An open protein surface that mixes greasy and charged side chains poses a chemical problem: a binder must cover the nonpolar groups without stripping water from charges that then find no partner. Here the surface belongs to an AcrR family transcriptional regulator from Breznakia, possibly a single domain of it, and the binder is a 66-residue minibinder with two helices joined by a long loop. Every structure and binding effect described here is predicted by computation, not measured.

Target: MNERQKQKIETRNKIVENAFLLYAKDGFQVPTSNIAKASNVSHGTIFSHFSTKDDLLIFVIGEFGEKLTNRLHEISISSMSLKTALSTHVDIIEEYEDFYIQFIREKHNLPDMAKMEFISIQSAASHHLEAIFQKDSTIDISLPMIFNTWVGLLHYYLLNKDFFSPNSSVLKKYKNELVDTFMKMIYK

Starting binder: MEYEKLKKKFKKFKKENKPYLDKFSSFDGFFPDGTPDKEEFKPVPEEQKKLIKEFRDYIKEKDEEE

Folding the sequences together gives this model.
């Protein structure tokens, strides 16, 4: 790989990194000019890498989706308790908390290929938690309802972060209470 | 060229999977039965993952060209 190729790759990586940060902070409607400014590149340099604004958005969401689903797969390959699996799920989402908030808030307005990443992420989480729920024969709640209840609880706190934890991670602040409360509800 | 081929693949995917995409693009929740349709739609999330990966690989490989 020559120096020109290395520079081109480094510039693309910087654009993607700053796009991710700005999307997490300000949402998916962030102008590409703001991303160019944050990346210390010309607006034209962005379009040398990404033909359209949507191409950049699809790329960033695709990178995020791959990272998140790979982390979620770790739950199913581990011999962990349900409590530990739920805690791990919270920890994984927390790593991407602000981006994930924008993702669940704006998913209906995304390009179709990016919109499908939300479904892929939820499908991965459901699949891995289902394997653990099935091992516990004392749980008398349907698997879809368990998953919907758990993720509904998580998304409620995420979507109301400004109320529950305006200056810090809402998932970090409430992780133990969310996990403990959910465990009490499904076991009585 | 390669970008246009990818756009054709996106268009083909959308056309071939329209019932799945219509169902889940309008769905604002989770799968109440725990799965997308087991028989009809089970491979669609994997196909979508492959297309996104092909797109991302195209962007990366374009920057590696001399």
């Amino acid at each position: 790989m020559n120096e020109r190729q290395k520079q081109k790759i480094e510039t693309r990586n910087k654009i993607v990194e700053n796009a991710f940060l700005l999307y997490a902070k300000d949402g998916f409607q962030v102008p590409t000019s703001n991303i160019a400014k944050a990346s210390n590149v010309s607006h034209g340099t962005i379009f040398s890498h990404f033909s359209t604004k949507d191409d950049l958005l699809i790329f960033v969401i695709g990178e995020f989706g791959e990272k998140l689903t790979n982390r979620l797969h770790e739950i199913s390959i581990s011999s962990m308790s349900l409590k530990t699996a739920l805690s791990t799920h919270v920890d994984i989402i927390e790593e991407y908390e602000d981006f994930y908030i924008q993702f669940i808030r704006e998913k209906h307005n995304l390009p179709d290929m990016a919109k499908m990443e939300f479904i892929s992420i939820q499908s991965a989480a459901s699949h891995h938690l289902e394997a653990i729920f099935q091992k516990d024969s004392t749980i008398d709640i349907s698997l879809p309802m368990i998953f919907n209840t758990w993720v509904g609880l998580l998304h409620y706190y995420l979507l109301n972060k400004d109320f529950f934890s305006p200056n810090s991670s809402v998932l970090k602040k409430y992780k133990n209470e969310l996990v403990d409360t959910f465990m009490k509800m499904i076991y009585k | 060229m390669e970008y246009e081929k990818l756009k054709k693949k996106f268009k083909k995917f959308k056309k071939e999977n329209k019932p799945y995409l219509d169902k889940f693009s309008s769905f604002d929740g989770f799968f109440p039965d725990g799965t997308p349709d087991k028989e009809e739609f089970k491979p669609v999330p994997e196909e979508q993952k492959k297309l996104i990966k092909e797109f991302r690989d195209y962007i990366k490989e374009k920057d590696e060209e001399e």

Each variant is made from, and compared with, the template, meaning the best design so far. Substitutions always refer to the binder.

## Variant 1: loop and second helix

We begin with p.Phe27Met + p.Phe31Met + p.Phe55Trp. In the loop, Phe27 has no stable target partner and Phe31 rests against target Ile119. In the second helix, Phe55 lies against target Asp55, Ile58 and Phe59.

Computed binding goes down sharply, and the complex cannot be modelled reliably. Tryptophan may be too bulky here, or the loop may need its rings; the variant does not separate these possibilities.

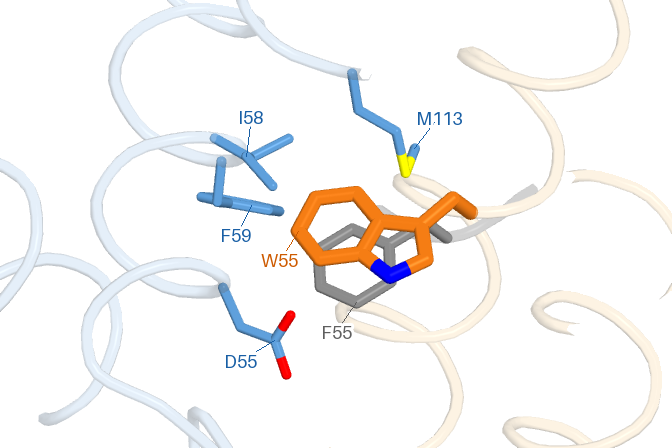
The p.Phe55Trp substitution near target Asp55, Ile58, Phe59 and Met113, with the old side chain gray, the new one orange and target residues blue. Throughout, dashed lines are the polar contacts of just the one model drawn; some don't hold up in repeat predictions, and the text doesn't count them.

## Variant 2: position 13

The substitution p.Phe13Leu replaces a first-helix ring that contacts target Met113.

Computed binding goes down. Leucine keeps no consistent contact with the target, so the smaller side chain probably fails to reach the methionine.

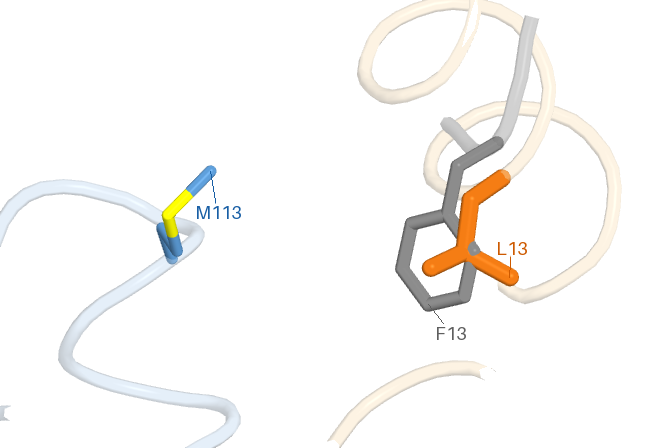
The p.Phe13Leu substitution beside target Met113.

## Variant 3: position 21

Leu21, also in the first helix, touches target Met116. With p.Leu21Ile it becomes an isomer that branches closer to the backbone.

Computed binding goes up, and this variant becomes the template. Ile21 retains target Met116 and adds Asp112, while binder Ser25 now meets target Lys115. The new shape appears to fit better while staying equally nonpolar.

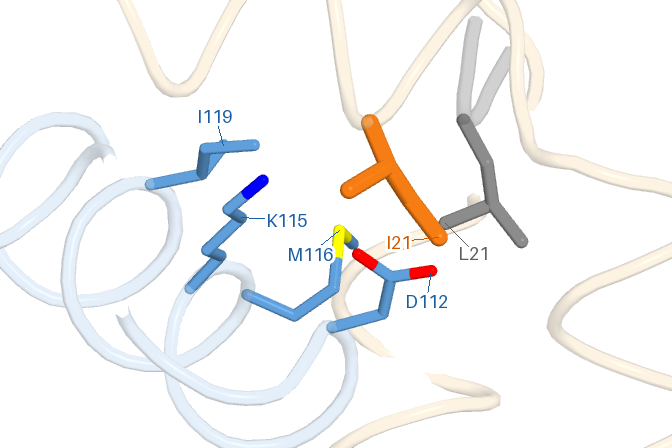
The p.Leu21Ile substitution with target Asp112, Lys115, Met116 and Ile119.

## Variant 4: position 25

Next, p.Ser25Leu enlarges the first-helix serine that sits against target Lys115.

The result is a large drop in computed binding. Leu25 adds a contact with target Ile119 and a backbone hydrogen bond to His108, but binder Lys7, Phe13 and Gln48 lose their links to target Asp55, Met113 and Glu117, respectively. The extra bulk may shift the whole binder, so that a local gain costs contacts far away.

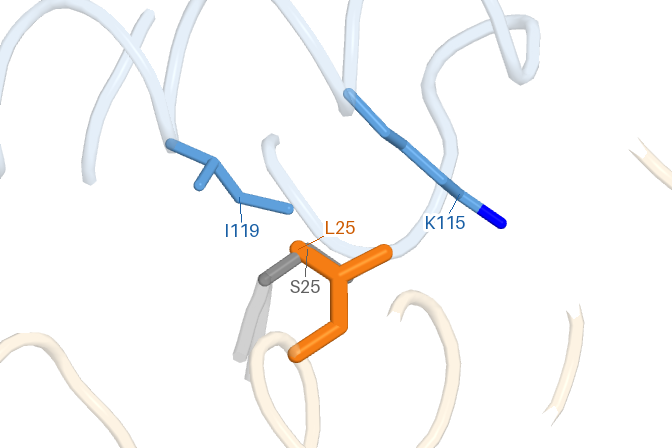
The p.Ser25Leu substitution near target Lys115 and Ile119.

## Variant 5: position 30

The loop's Phe30 nestles among target Ser126, Pro144 and Phe147, and its backbone hydrogen-bonds to Asn148. The substitution is p.Phe30Ser.

Computed binding goes down steeply, with no dependable placement of the binder. Serine cannot cover the same nonpolar surface, which suggests that the ring anchors the loop.

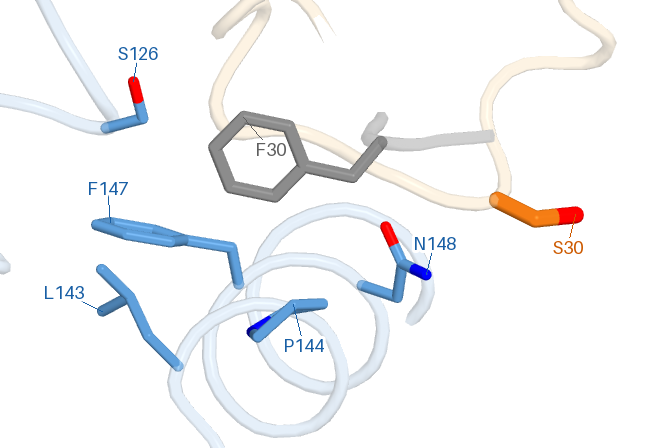
The p.Phe30Ser variant laid onto the earlier design's pose, with target Ser126, Pro144, Phe147 and Asn148.

## Variant 6: three charged residues

Consider p.Lys14Glu + p.Asp28Pro + p.Glu65Arg. Lys14, in the first helix, touches target Asp112. In the loop, Asp28 forms a salt bridge with target Lys107 and hydrogen bonds with Gln122 and His155. Glu65, near the binder's end, only grazes target Gln5.

Computed binding goes up, and all three substitutions enter the template. Their own contacts do not explain this: Glu14 puts a like charge beside target Asp112, Pro28 trades polar bonds for glancing contacts, and Arg65 remains peripheral. However, binder Lys18, Phe30 and Pro32 gain contacts with target Asp112, Gln122 and Met145, respectively. Proline may favorably restrict the loop, but no single substitution can be credited.

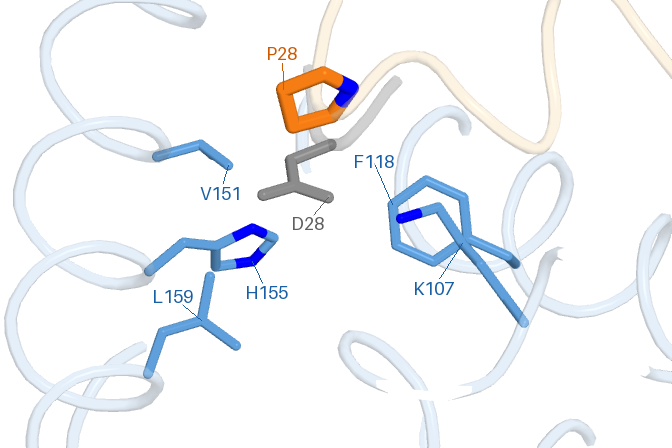
The p.Asp28Pro substitution with target Lys107, Phe118, Val151 and His155.

## Variant 7: position 21

Ile21 now lies against target Asp112, Lys115 and Met116. The substitution p.Ile21Thr keeps its branching but shortens it and introduces a hydroxyl.

Computed binding goes down by a wide margin, and the binder's position becomes uncertain. Branching alone seems insufficient; nonpolar bulk probably matters too.

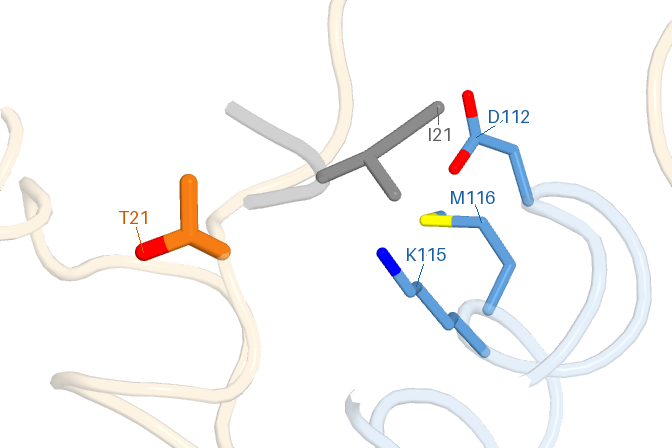
The p.Ile21Thr variant laid onto the earlier design's pose, with target Asp112, Lys115 and Met116.

## Variant 8: first helix and loop

This variant is p.Tyr3Phe + p.Pro28Ile + p.Phe31Gln. Tyr3 contacts target Ser51 and hydrogen-bonds to Asp55. Pro28 brushes target Phe118, Gln122, Val151 and His155, and Phe31 just reaches Pro144.

Here computed binding goes down. Phe3, lacking the hydroxyl, loses the hydrogen bond and most of its contact. Ile28 settles against target His155, while Gln31 stays marginal. The lost bond or a looser loop could be responsible.

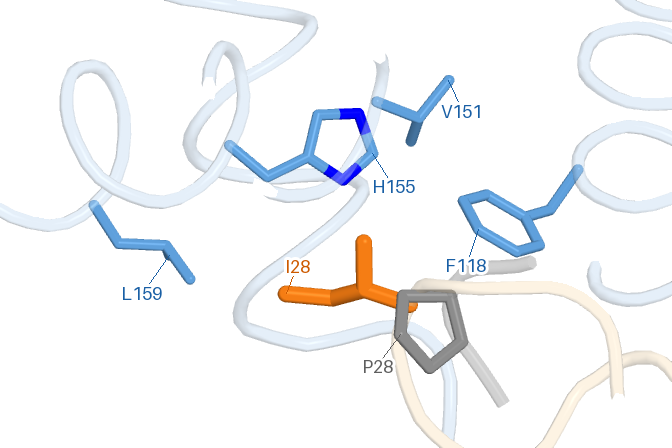
The p.Pro28Ile substitution with target Phe118, Val151, His155 and Leu159.

## Variant 9: position 14

With p.Glu14His, a mostly neutral ring replaces the negative side chain lying against target Asp112.

Computed binding goes down heavily. His14 still touches that aspartate, but binder Phe13, Lys18 and Tyr20 lose contact with target Met113, Asp112 and Ile119, respectively. Since both lysine and glutamate are accommodated here, a flexible chain may matter more than the sign of the charge.

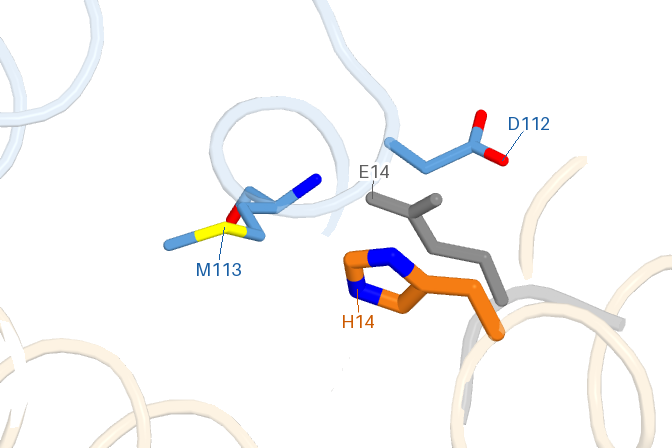
The p.Glu14His substitution beside target Asp112 and Met113.

## Variant 10: position 36

The substitution p.Pro36Lys alters a loop residue with no persistent target contact.

Computed binding holds about level, and the template is kept. Lys36 finds no partner either, which probably explains the tolerance, although two other loop contacts disappear.

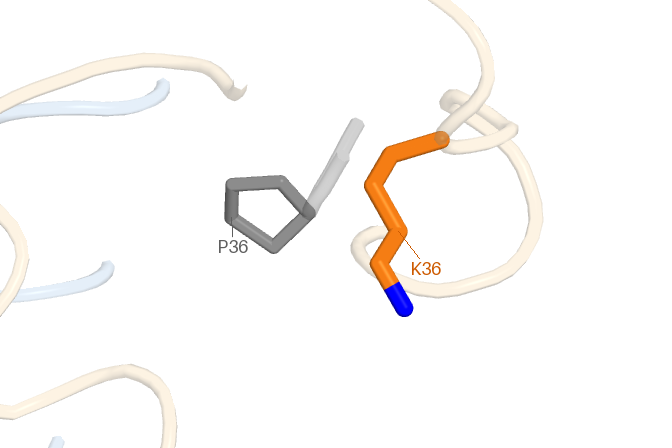
The p.Pro36Lys substitution, with the old binder laid onto the new pose and no target residue close enough to draw.

## Variant 11: both helices

Now take p.Phe10Ile + p.Gln48Tyr + p.Ile52Phe. Phe10, in the first helix, touches target Met113. In the second, Gln48 lies against target Met113 and Met116 and hydrogen-bonds to Glu117, Ser120 and the Met113 backbone. Ile52 contacts target Ile58, Gly62 and Glu117.

Computed binding is essentially unchanged, so none is carried forward. Ile10 keeps target Met113, Tyr48 adds packing with Glu117 but loses Ser120, and Phe52 exchanges Glu117 for Met113. Binder Arg56 loses its packing against target Gly62, Glu63 and Glu66. Gains and losses may cancel.

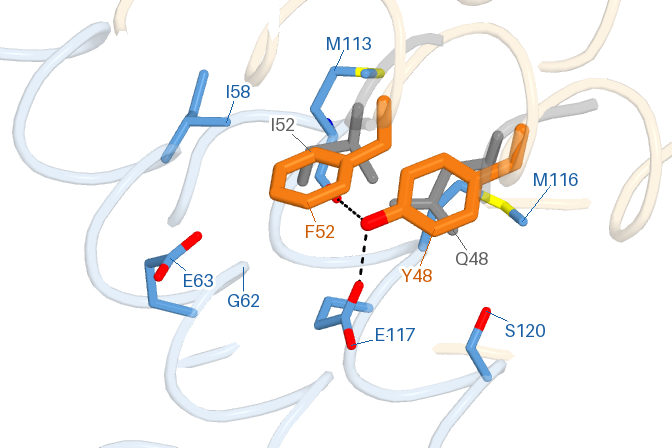
The p.Gln48Tyr + p.Ile52Phe substitutions with target Ile58, Gly62, Met113, Met116, Glu117 and Ser120.

## Variant 12: position 21

The substitution p.Ile21Glu puts a carboxylate where isoleucine meets target Asp112, Lys115 and Met116.

Down goes computed binding, a long way, and no trustworthy complex emerges. Although the target lysine could pair with glutamate, burying a charge beside the methionine and aspartate is probably costly. As with threonine, polarity seems unsuitable here.

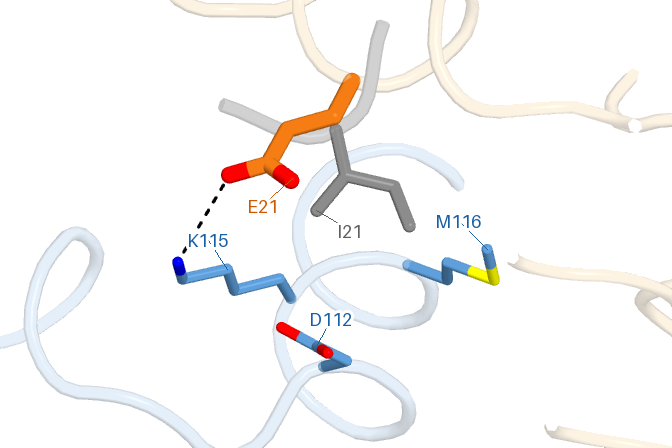
The p.Ile21Glu substitution with target Asp112, Lys115 and Met116.

## Variant 13: helices and loop

In p.Asp22Glu + p.Phe30Tyr + p.Ile59Lys, the first-helix Asp22 starts out paired with target Lys115 and near Asp112. Phe30 contacts target Gln122, Ser126 and Phe147, and the second-helix Ile59 lies against target Phe50 and Phe59.

Computed binding goes down drastically, leaving the arrangement of the complex in doubt. A lysine charge against two aromatic rings is a plausible cause, but the other substitutions cannot be excluded.

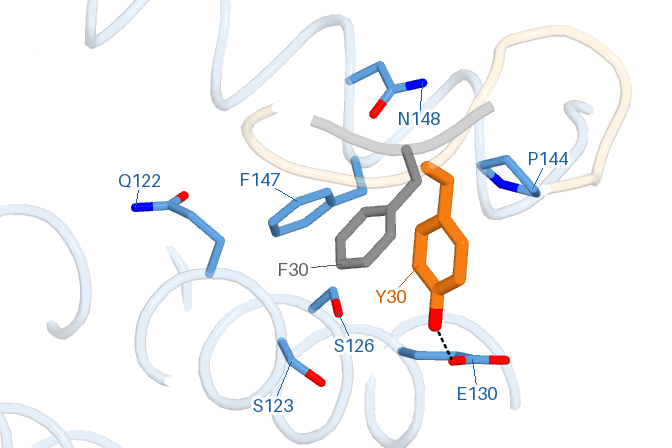
The p.Phe30Tyr substitution with target Gln122, Ser126, Pro144, Phe147 and Asn148.

## Variant 14: position 30

The substitution p.Phe30Trp widens the ring that touches target Gln122, Ser126 and Phe147.

There is little change in computed binding, and the template stands. Trp30 keeps those contacts and the backbone hydrogen bond to target Asn148, and adds Ser123. The site apparently has room for a larger ring without rewarding it.

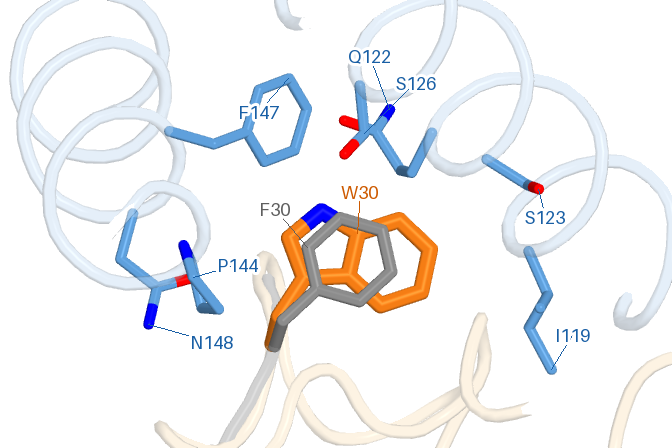
The p.Phe30Trp substitution with target Gln122, Ser123, Ser126, Phe147 and Asn148.

## Variant 15: position 48

Here p.Gln48Tyr is made alone, replacing the glutamine that contacts target Met113, Met116, Glu117 and Ser120.

Computed binding goes up, giving a new template. Tyr48 gives up the hydrogen bond to target Ser120, keeps those to Glu117 and the Met113 backbone, and packs against both methionines and Glu117. Tyrosine probably suits this mixed patch because it offers both a broad ring and a hydroxyl. The comparison suggests that the other two substitutions in variant 11 together masked this benefit.

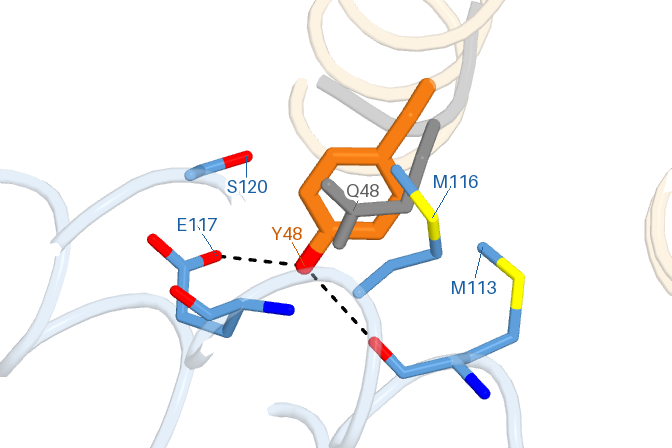
The p.Gln48Tyr substitution with target Met113, Met116, Glu117 and Ser120.

## What the target wants

The best design carries p.Lys14Glu + p.Leu21Ile + p.Asp28Pro + p.Gln48Tyr + p.Glu65Arg. Its computed binding is far above that of the starting binder, and its interface is predicted with confidence.

Final binder: MEYEKLKKKFKKFEKENKPYIDKFSSFPGFFPDGTPDKEEFKPVPEEYKKLIKEFRDYIKEKDERE

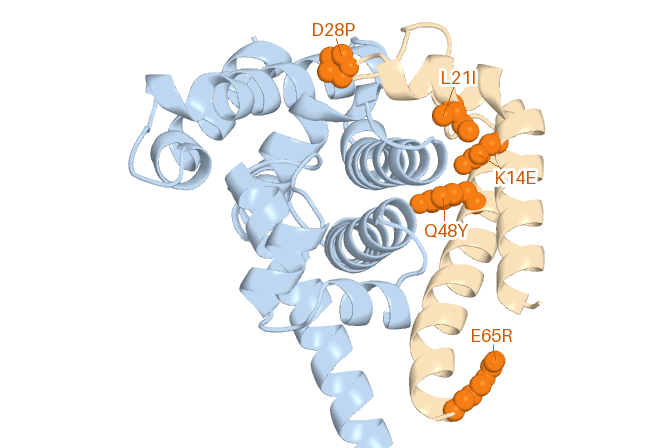
The whole final complex, with the target pale blue, the binder pale orange and side chains that differ from the start as orange spheres.

The predictions favor covering target Met113 and Met116 with phenylalanine at binder position 13, isoleucine at 21 and a hydrogen-bonding tyrosine at 48. In the loop, they favor phenylalanine or tryptophan at 30, against target Phe147. Binder Phe55 and Ile59 cover the nonpolar patch around target Phe59, though neither is tested alone.

Polar contacts border these patches in the model: binder Tyr3 and Lys7 engage target Asp55, Arg56 pairs with target Glu63 and Glu66, and Asp63 pairs with target Arg12. Glu14, Pro28 and Arg65 are supported only as a set.

The predictions argue against polar residues at binder position 21, leucine in place of the ring at 13 or the small serine at 25, serine at 30, and histidine at 14. They favor side chains that fit locally while leaving the rest of the interface seated.